A minibinder for a GIY-YIG domain-containing protein

The binder covers a surface of strands, neighbouring loops and one helical face on a GIY-YIG domain-containing protein from a Dehalococcoidia bacterium. The surface mixes exposed hydrophobic side chains with many arginines and lysines.

Target sequence: MARNVYVLLNFTRKERYYGTTEKPVRQRVKEQRSGGTIAIRHWNWARDDIRYRTLATGLPDSKAIEKAHKLESRKPPKGWKTIQTGGR

Starting binder, 89 residues: NEGGDGDMSLDVRILLRQLERVARTESAREADAFMRDIFSFDLSKRQVRRIVREIKRVADNISDAKVKDILEQAINLLEDALDDDDDDQ

Predicted structure:
């Protein structure tokens, strides 16, 4: 199973979110814009400057999840926060 | 066009011109716009590595502490995604 790893960057709030998806990342981000991702439900997609980047493509599921967890545990840049998903 | 290096696409040229303007003006507003604009392009990993090298070179010569801090934020947002992970295709 091919799974992609990506980051959402909210420049308005200086918050970042790491995710994985089997879908093209652009498609996944469009779905998240419609809501349903609890960890970022406080984001305002209409007003916040939210951008994304694909970080890896075509990984086995376990490798993608491991990569996202590892990235989530890294120290963010000064002034930024990493949204914690609790190991999800 | 300057002779066809894969990491010198139009997107990279736009970003490098913005970075040169940051270096000349030492404007925090322009540095912030540059940092955000990196994430408006669908850059390859190789192109990101090129951009990070250029940001580091410019940041070494910046006097303004706020501009230097913004450039370091940009580096961290980019390198944190690349440093220790294999992105095999």
């Amino acid at each position: 199973m091919a799974r992609n790893v990506y980051v959402l960057l909210n420049f308005t709030r200086k918050e970042r979110y790491y995710g994985t998806t089997e879908k093209p990342v652009r498609q996944r981000v469009k779905e998240q814009r419609s809501g349903g991702t609890i960890a970022i439900r406080h984001w305002n997609w209409a007003r916040d400057d939210i951008r994304y980047r694909t970080l890896a493509t075509g990984l086995p599921d376990s490798k993608a999840i491991e990569k996202a967890h590892k990235l989530e545990s890294r120290k963010p840049p000064k002034g930024w926060k990493t949204i914690q998903t609790g190991g999800r | 066009n300057e002779g066809g290096d894969g990491d010198m696409s139009l997107d990279v040229r736009i970003l490098l011109r913005q970075l040169e303007r940051v270096a000349r003006t030492e404007s925090a507003r322009e540095a912030d716009a540059f940092m955000r604009d990196i994430f408006s392009f669908d850059l390859s990993k190789r192109q990101v590595r090129r951009i990070v090298r250029e940001i580091k070179r410019v940041a070494d010569n910046i006097s303004d502490a706020k501009v230097k801090d913004i450039l370091e934020q940009a580096i961290n947002l980019l390198e944190d995604a690349l440093d220790d992970d294999d992105d095999d295709q």

The binder's second helix lies against the target's Leu9, Phe11, Asp49, Arg51 and Arg53. Its fourth helix meets the target's Arg16, Tyr18, Arg74, Pro77 and Trp80, then runs into an acidic tail. All structures and binding effects here are computed, not measured. Each candidate mutates the working design, the best binder so far, and is compared with it.

Candidate 1. Leu77Met is predicted to lower affinity sharply. In the binder's fourth helix, leucine rests against the target's Pro77 and Trp80. Methionine keeps Trp80 but trades Pro77 for Leu9. Both side chains are hydrophobic, so the compact, branched shape of leucine probably matters here.

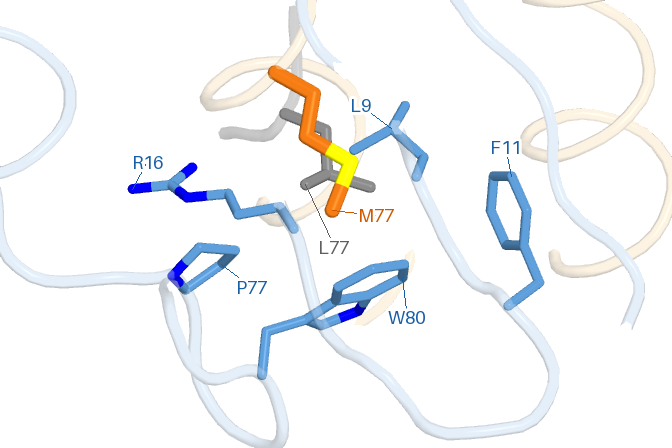
Leu77Met near target Leu9, Phe11, Arg16, Pro77 and Trp80, with the old side chain gray, the new one orange and target residues blue. Throughout, dashed lines are the polar contacts of just the one model drawn; the text counts only contacts that most of the models share.

Candidate 2. The Met35Phe mutant should bind less tightly than the working design, according to the prediction. This second-helix position touches the target's Phe11 with either side chain. The new ring also reaches target Trp80, and binder Leu77 picks up target Leu9. These added contacts leave the loss unexplained.

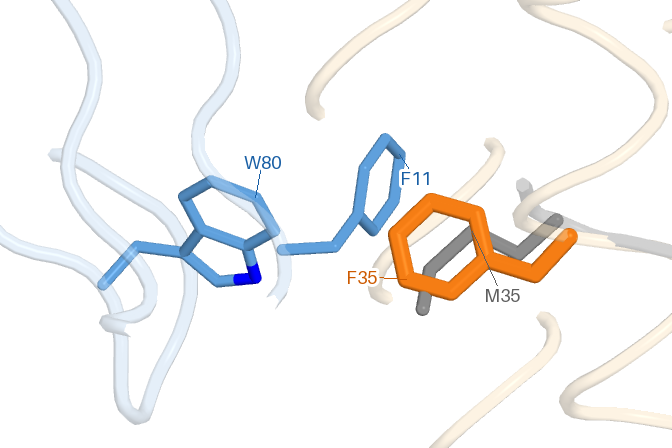
Met35Phe with target Phe11 and Trp80.

Candidate 3. Carrying Arg36Lys, the binder forms a weaker predicted interaction. Arginine, in the second helix, lies along the target's Phe11, hydrogen-bonds to Arg51 through the backbone and makes a salt bridge with Asp49. Lysine loses only the salt bridge. Positive charge alone seems insufficient without arginine's reach and broad guanidinium group.

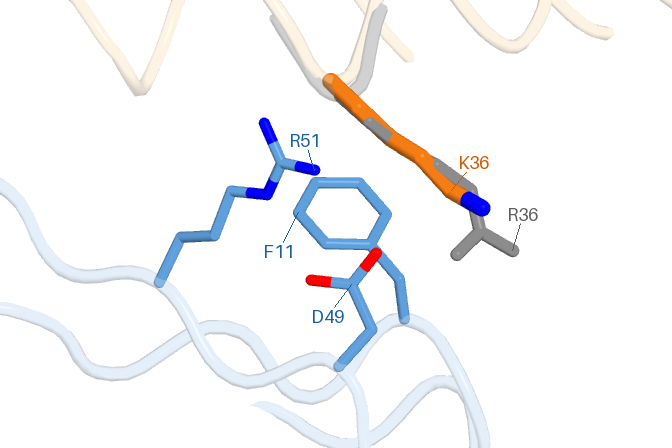
Arg36Lys with target Phe11, Asp49 and Arg51.

Candidate 4. With Asp85Ser, predicted binding is essentially unaffected. This tail aspartate only grazes the target's Lys70 and Arg74, and serine finds no lasting partner. The charge apparently contributes little in this design.

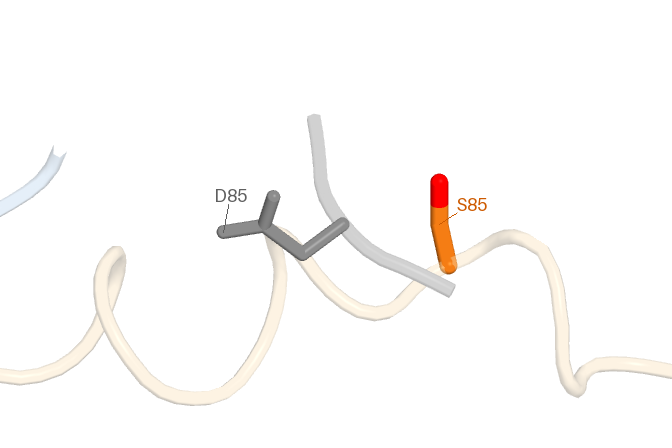
Asp85Ser, with the old binder laid onto the new pose and no target residue near enough to draw.

Candidate 5. Carrying Asp84Gly, the binder is expected to bind much like the working design. The tail aspartate brushes the target's Lys70, whereas glycine brushes Leu55 and Lys67. Binder Phe39 also slips off target Arg53, with no evident net cost. The starting sequence stays.

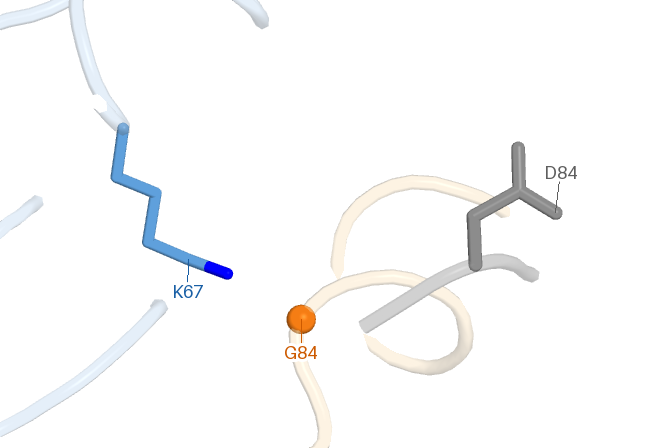
Asp84Gly beside target Lys67, with the old binder laid onto the new pose.

Candidate 6. Asn76Tyr looks like a step backward in predicted binding. Both side chains sit against the target's Pro77 from the fourth helix. The larger ring finds no new partner, but the contacts do not show why it fares worse.

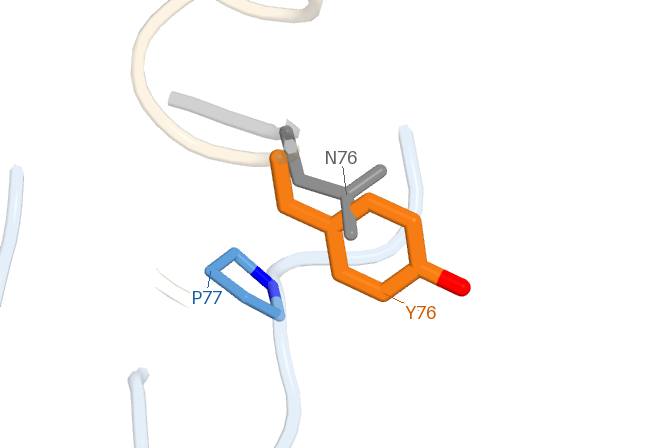
Asn76Tyr with target Pro77.

Candidate 7. Asp85Glu is predicted to preserve affinity. Glutamate carries the same charge on a longer arm, yet it loses the faint contact with target Lys70 and Arg74 and settles nowhere else. As with serine, this tail position seems tolerant, and aspartate stays.

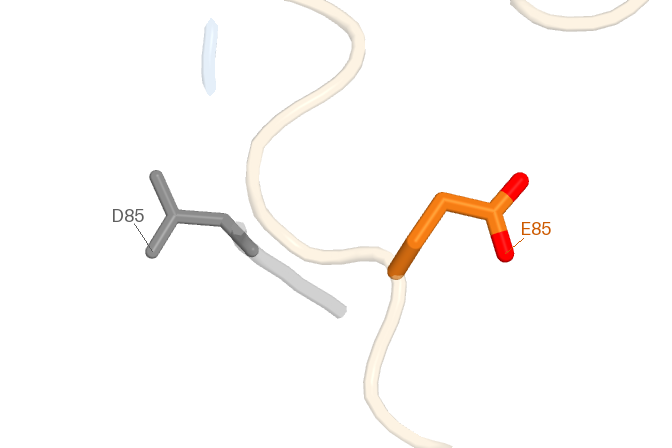
Asp85Glu, with the old binder superposed on the new pose and no target residue within drawing range.

Candidate 8. The mutant combining Arg36Asn, Phe39Arg and Asp86Leu is expected to bind far less tightly. Its placement on the target is too uncertain for new contacts to be read. It gives up the arginine that pairs with target Asp49, the second-helix ring that lies against target Leu9, Phe11, Arg51 and Arg53, and a tail aspartate near target Lys67. An arginine at 39 might be repelled by the target's own arginines, but no single mutation can be blamed.

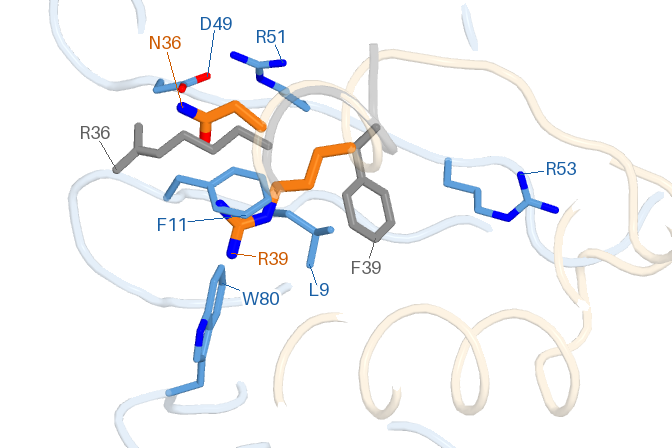
Phe39Arg and Arg36Asn, laid onto the earlier design's pose, with target Leu9, Phe11, Asp49, Arg51, Arg53 and Trp80.

Candidate 9. Carrying Phe39Tyr, Leu77Gln and Asp88Gly, the binder forms a much weaker modelled interaction. Tyrosine keeps phenylalanine's partners, and tail position 88 stays clear of the target. Glutamine retains target Pro77 and hydrogen-bonds to Arg16, but leaves Trp80. Hydrogen bonds also disappear between binder Leu43's backbone and target Arg53, and between binder Asp80 and target Tyr18. Losing leucine is a plausible cause, given candidate 1, though it is not isolated here.

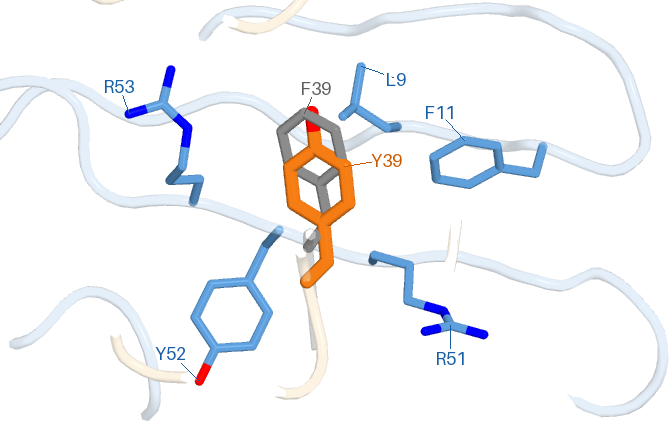
Phe39Tyr with target Leu9, Phe11, Arg51, Tyr52 and Arg53.

Candidate 10. With Phe39His, Leu77Asn and Asp86Asn, predicted binding suffers. Histidine keeps the neighbours of position 39, Asn77 exchanges target Pro77 for Leu9 while retaining Trp80, and Asn86 drifts from target Lys67. Binder Asn76 gains a hydrogen bond to target Arg16, while the backbone bond from binder Leu43 to target Arg53 is lost. Polar side chains may serve the hydrophobic patches poorly, but their separate effects are unknown.

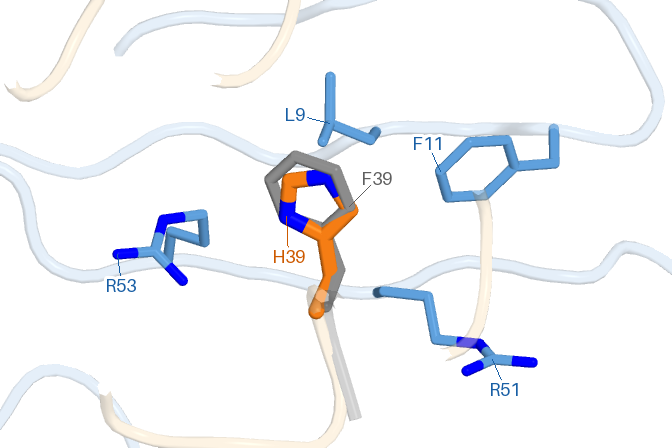
Phe39His with target Leu9, Phe11, Arg51 and Arg53.

Candidate 11. Carrying Met35Ile, the binder is predicted to bind worse. Isoleucine still touches the target's Phe11, so the contacts offer no explanation. Since phenylalanine also falls short, methionine's flexible, unbranched chain may simply fit best against that ring.

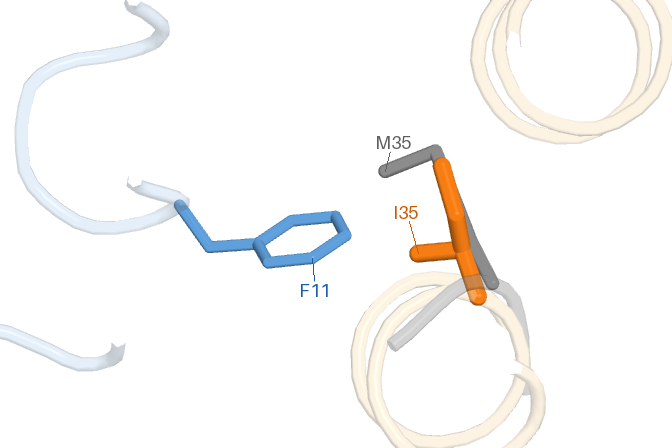
Met35Ile with target Phe11.

Candidate 12. Arg36His looks like a large step backward in the prediction. Like lysine, histidine keeps the contact with target Phe11 and the backbone bond to Arg51 but drops the salt bridge with Asp49. It is shorter and mostly uncharged, which may explain the steeper loss.

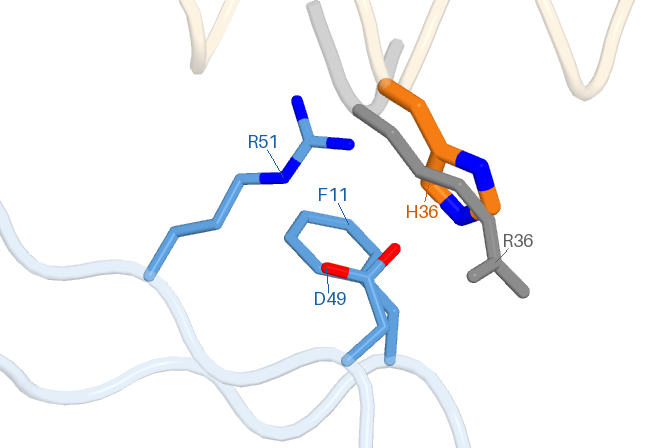
Arg36His with target Phe11, Asp49 and Arg51.

Candidate 13. The combination of Asp37Tyr, Gln73Arg and Asp84Glu is predicted to lower affinity greatly. In the second helix, Tyr37 replaces a salt bridge to target Arg51 with a glancing contact. In the fourth, Gln73 rests on target Pro77 and hydrogen-bonds to Trp80, whereas arginine only skims these and Lys78. Glu84 loses a faint contact with target Lys70, and binder Asp80 loses its salt bridge to target Arg74. The broken polar pairs probably matter, in unknown shares.

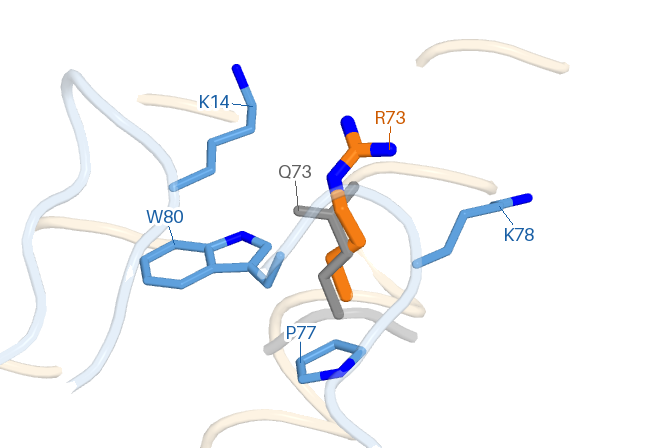
Gln73Arg with target Lys14, Pro77, Lys78 and Trp80.

Candidate 14. The Ala81Lys mutant is expected to bind less tightly. Alanine, late in the fourth helix, just reaches the target's Leu55. Lysine hydrogen-bonds to the backbone of target Thr54, and binder Asp83 comes against target Leu71. Placing a positive charge near target Arg53 may cost more than these contacts return.

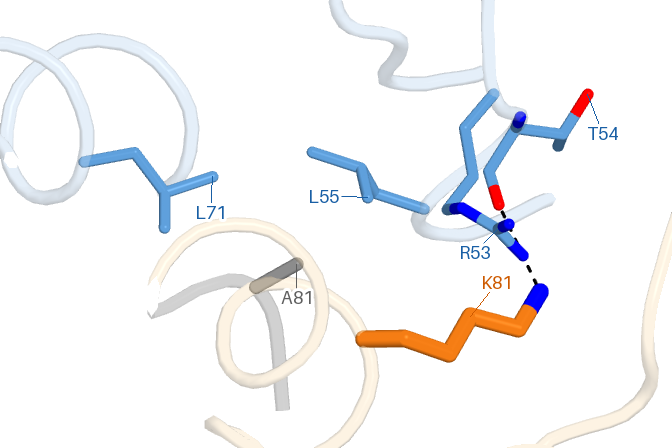
Ala81Lys with target Arg53, Thr54, Leu55 and Leu71.

Candidate 15. Carrying Phe39Gln, the binder forms a weaker computed interaction. Glutamine still meets target Leu9, Phe11, Arg51 and Arg53, while the backbone hydrogen bond to Arg53 passes from binder Leu43 to binder Leu77. An aromatic face probably suits these hydrophobic groups and flat arginine tips better than an amide does.

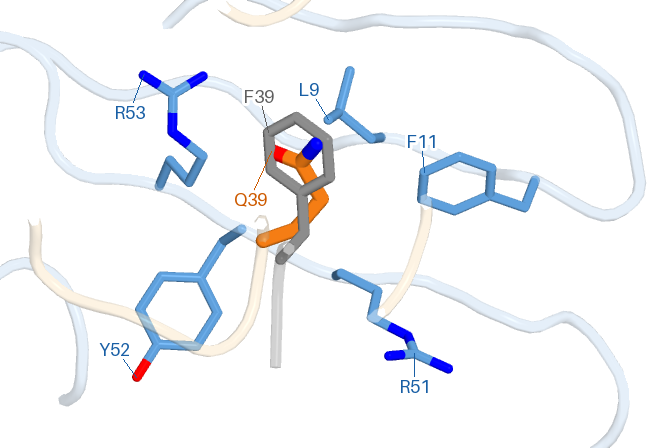
Phe39Gln with target Leu9, Phe11, Arg51, Tyr52 and Arg53.

Candidate 16. With Asp83Val, predicted binding improves. At the start of the tail, aspartate hardly reaches the target's Arg74. Valine nestles against target Lys70, Leu71 and Arg74 and makes a backbone hydrogen bond to Lys67, while binder Asn76 gains a hydrogen bond to target Arg16. Although this target helix is basic, its leucine and the carbon stems of its charged residues apparently offer a hydrophobic seat. Val83 enters the working design.

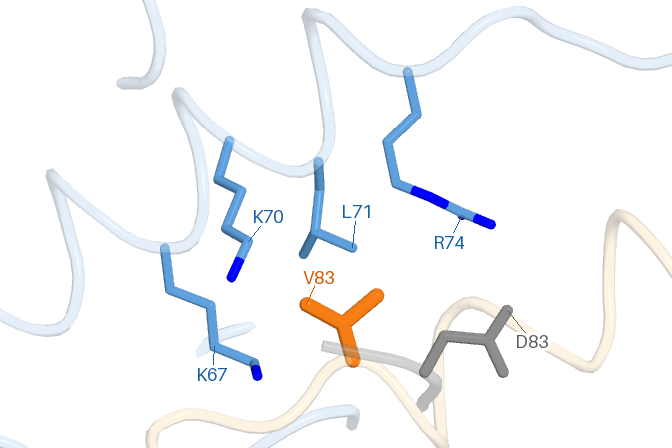
Asp83Val with target Lys67, Lys70, Leu71 and Arg74.

Candidate 17. Carrying Ala81Ser, the binder is predicted to bind better than the Val83 design. Alanine only brushes target Arg53 and Leu55, whereas serine hydrogen-bonds to Arg53. A small oxygen-bearing side chain seems to complement the arginine in a way lysine cannot. Ser81 is carried forward.

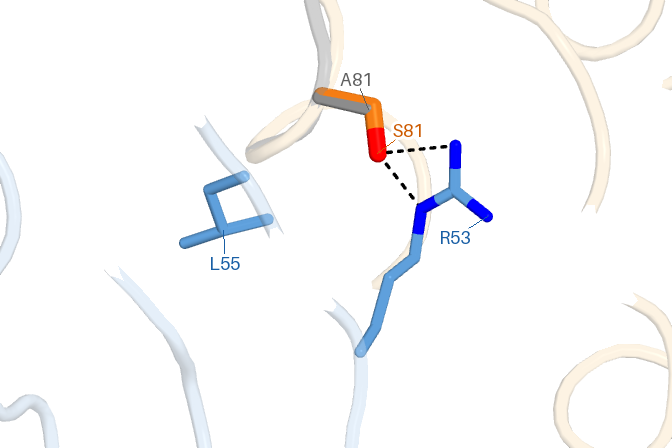
Ala81Ser with target Arg53 and Leu55.

Candidate 18. Together, Phe39Tyr, Ser81Asp and Asp88Phe look like an improvement in predicted binding. Asp81 lies against target Arg53 and turns serine's hydrogen bond into a salt bridge. Tyr39 keeps the same partners, and Phe88 stays free of the target. Binder Lys45 gains a hydrogen bond to the backbone of target Leu55, and binder Asp87 a salt bridge with target Lys70. The charge pairing at 81 is an appealing explanation, but it is not tested alone. All three mutations are kept.

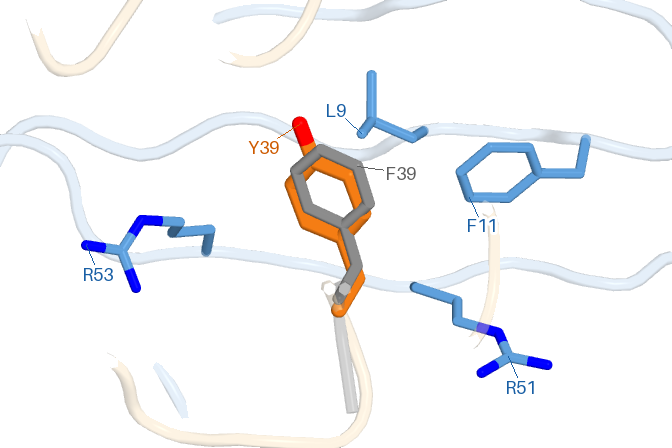
Phe39Tyr with target Leu9, Phe11, Arg51 and Arg53.

Candidate 19. Tyr39Trp is predicted to leave affinity about the same. Tryptophan covers target Leu9, Phe11, Arg51 and Arg53 as tyrosine does, although binder Lys45 loses its bond to the backbone of target Leu55. The site seems to accept a larger ring without rewarding it, and tyrosine stays.

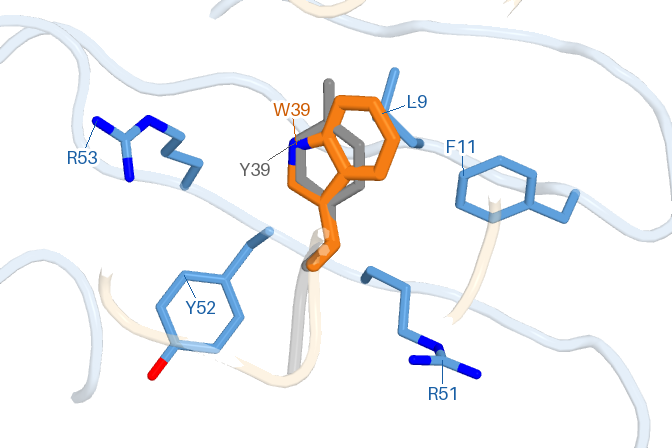
Tyr39Trp with target Leu9, Phe11, Arg51, Tyr52 and Arg53.

The best design is candidate 18, which differs from the start by Phe39Tyr, Ala81Asp, Asp83Val and Asp88Phe. Its interface is modelled with confidence, and its predicted binding is far better than that of the starting binder.

Final sequence: NEGGDGDMSLDVRILLRQLERVARTESAREADAFMRDIYSFDLSKRQVRRIVREIKRVADNISDAKVKDILEQAINLLEDDLVDDDDFQ

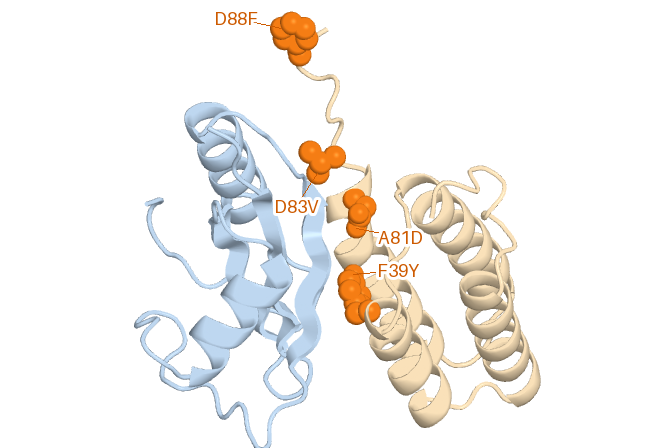
The final complex, with the target pale blue, the binder pale orange and side chains that differ from the start as orange spheres.

Against this target, the predictions favor well-fitted hydrophobic side chains flanked by matched charges. In the binder's second helix, they favor methionine at 35 against target Phe11, arginine at 36 to reach target Asp49, and a large aromatic at 39 over target Leu9, Phe11, Arg51 and Arg53. Binder Asp37 and Ser40 engage target Arg51, though neither is tested alone.

In the fourth helix, they favor keeping Asn76 and Leu77 against the target's Pro77, with the leucine also covering target Trp80. Position 81 suits serine or, within the final combination, aspartate facing target Arg53, and position 83 suits valine against target Leu71 and Arg74. In the final model, binder Gln73 hydrogen-bonds to target Lys14 and Trp80, binder Asp80 hydrogen-bonds to target Tyr18, and both binder Glu79 and Asp80 pair with target Arg74. Binder Asp85 and Asp87 pair with target Lys67 and Lys70, although 84 and 85 tolerate substitution in the starting design.

The predictions argue against replacing the binder's Arg36 or Leu77, even conservatively, and against phenylalanine or isoleucine at 35, glutamine at 39, tyrosine at 76 and lysine at 81. An added contact does not ensure better predicted binding, so each side chain's shape and charge should match the patch it faces.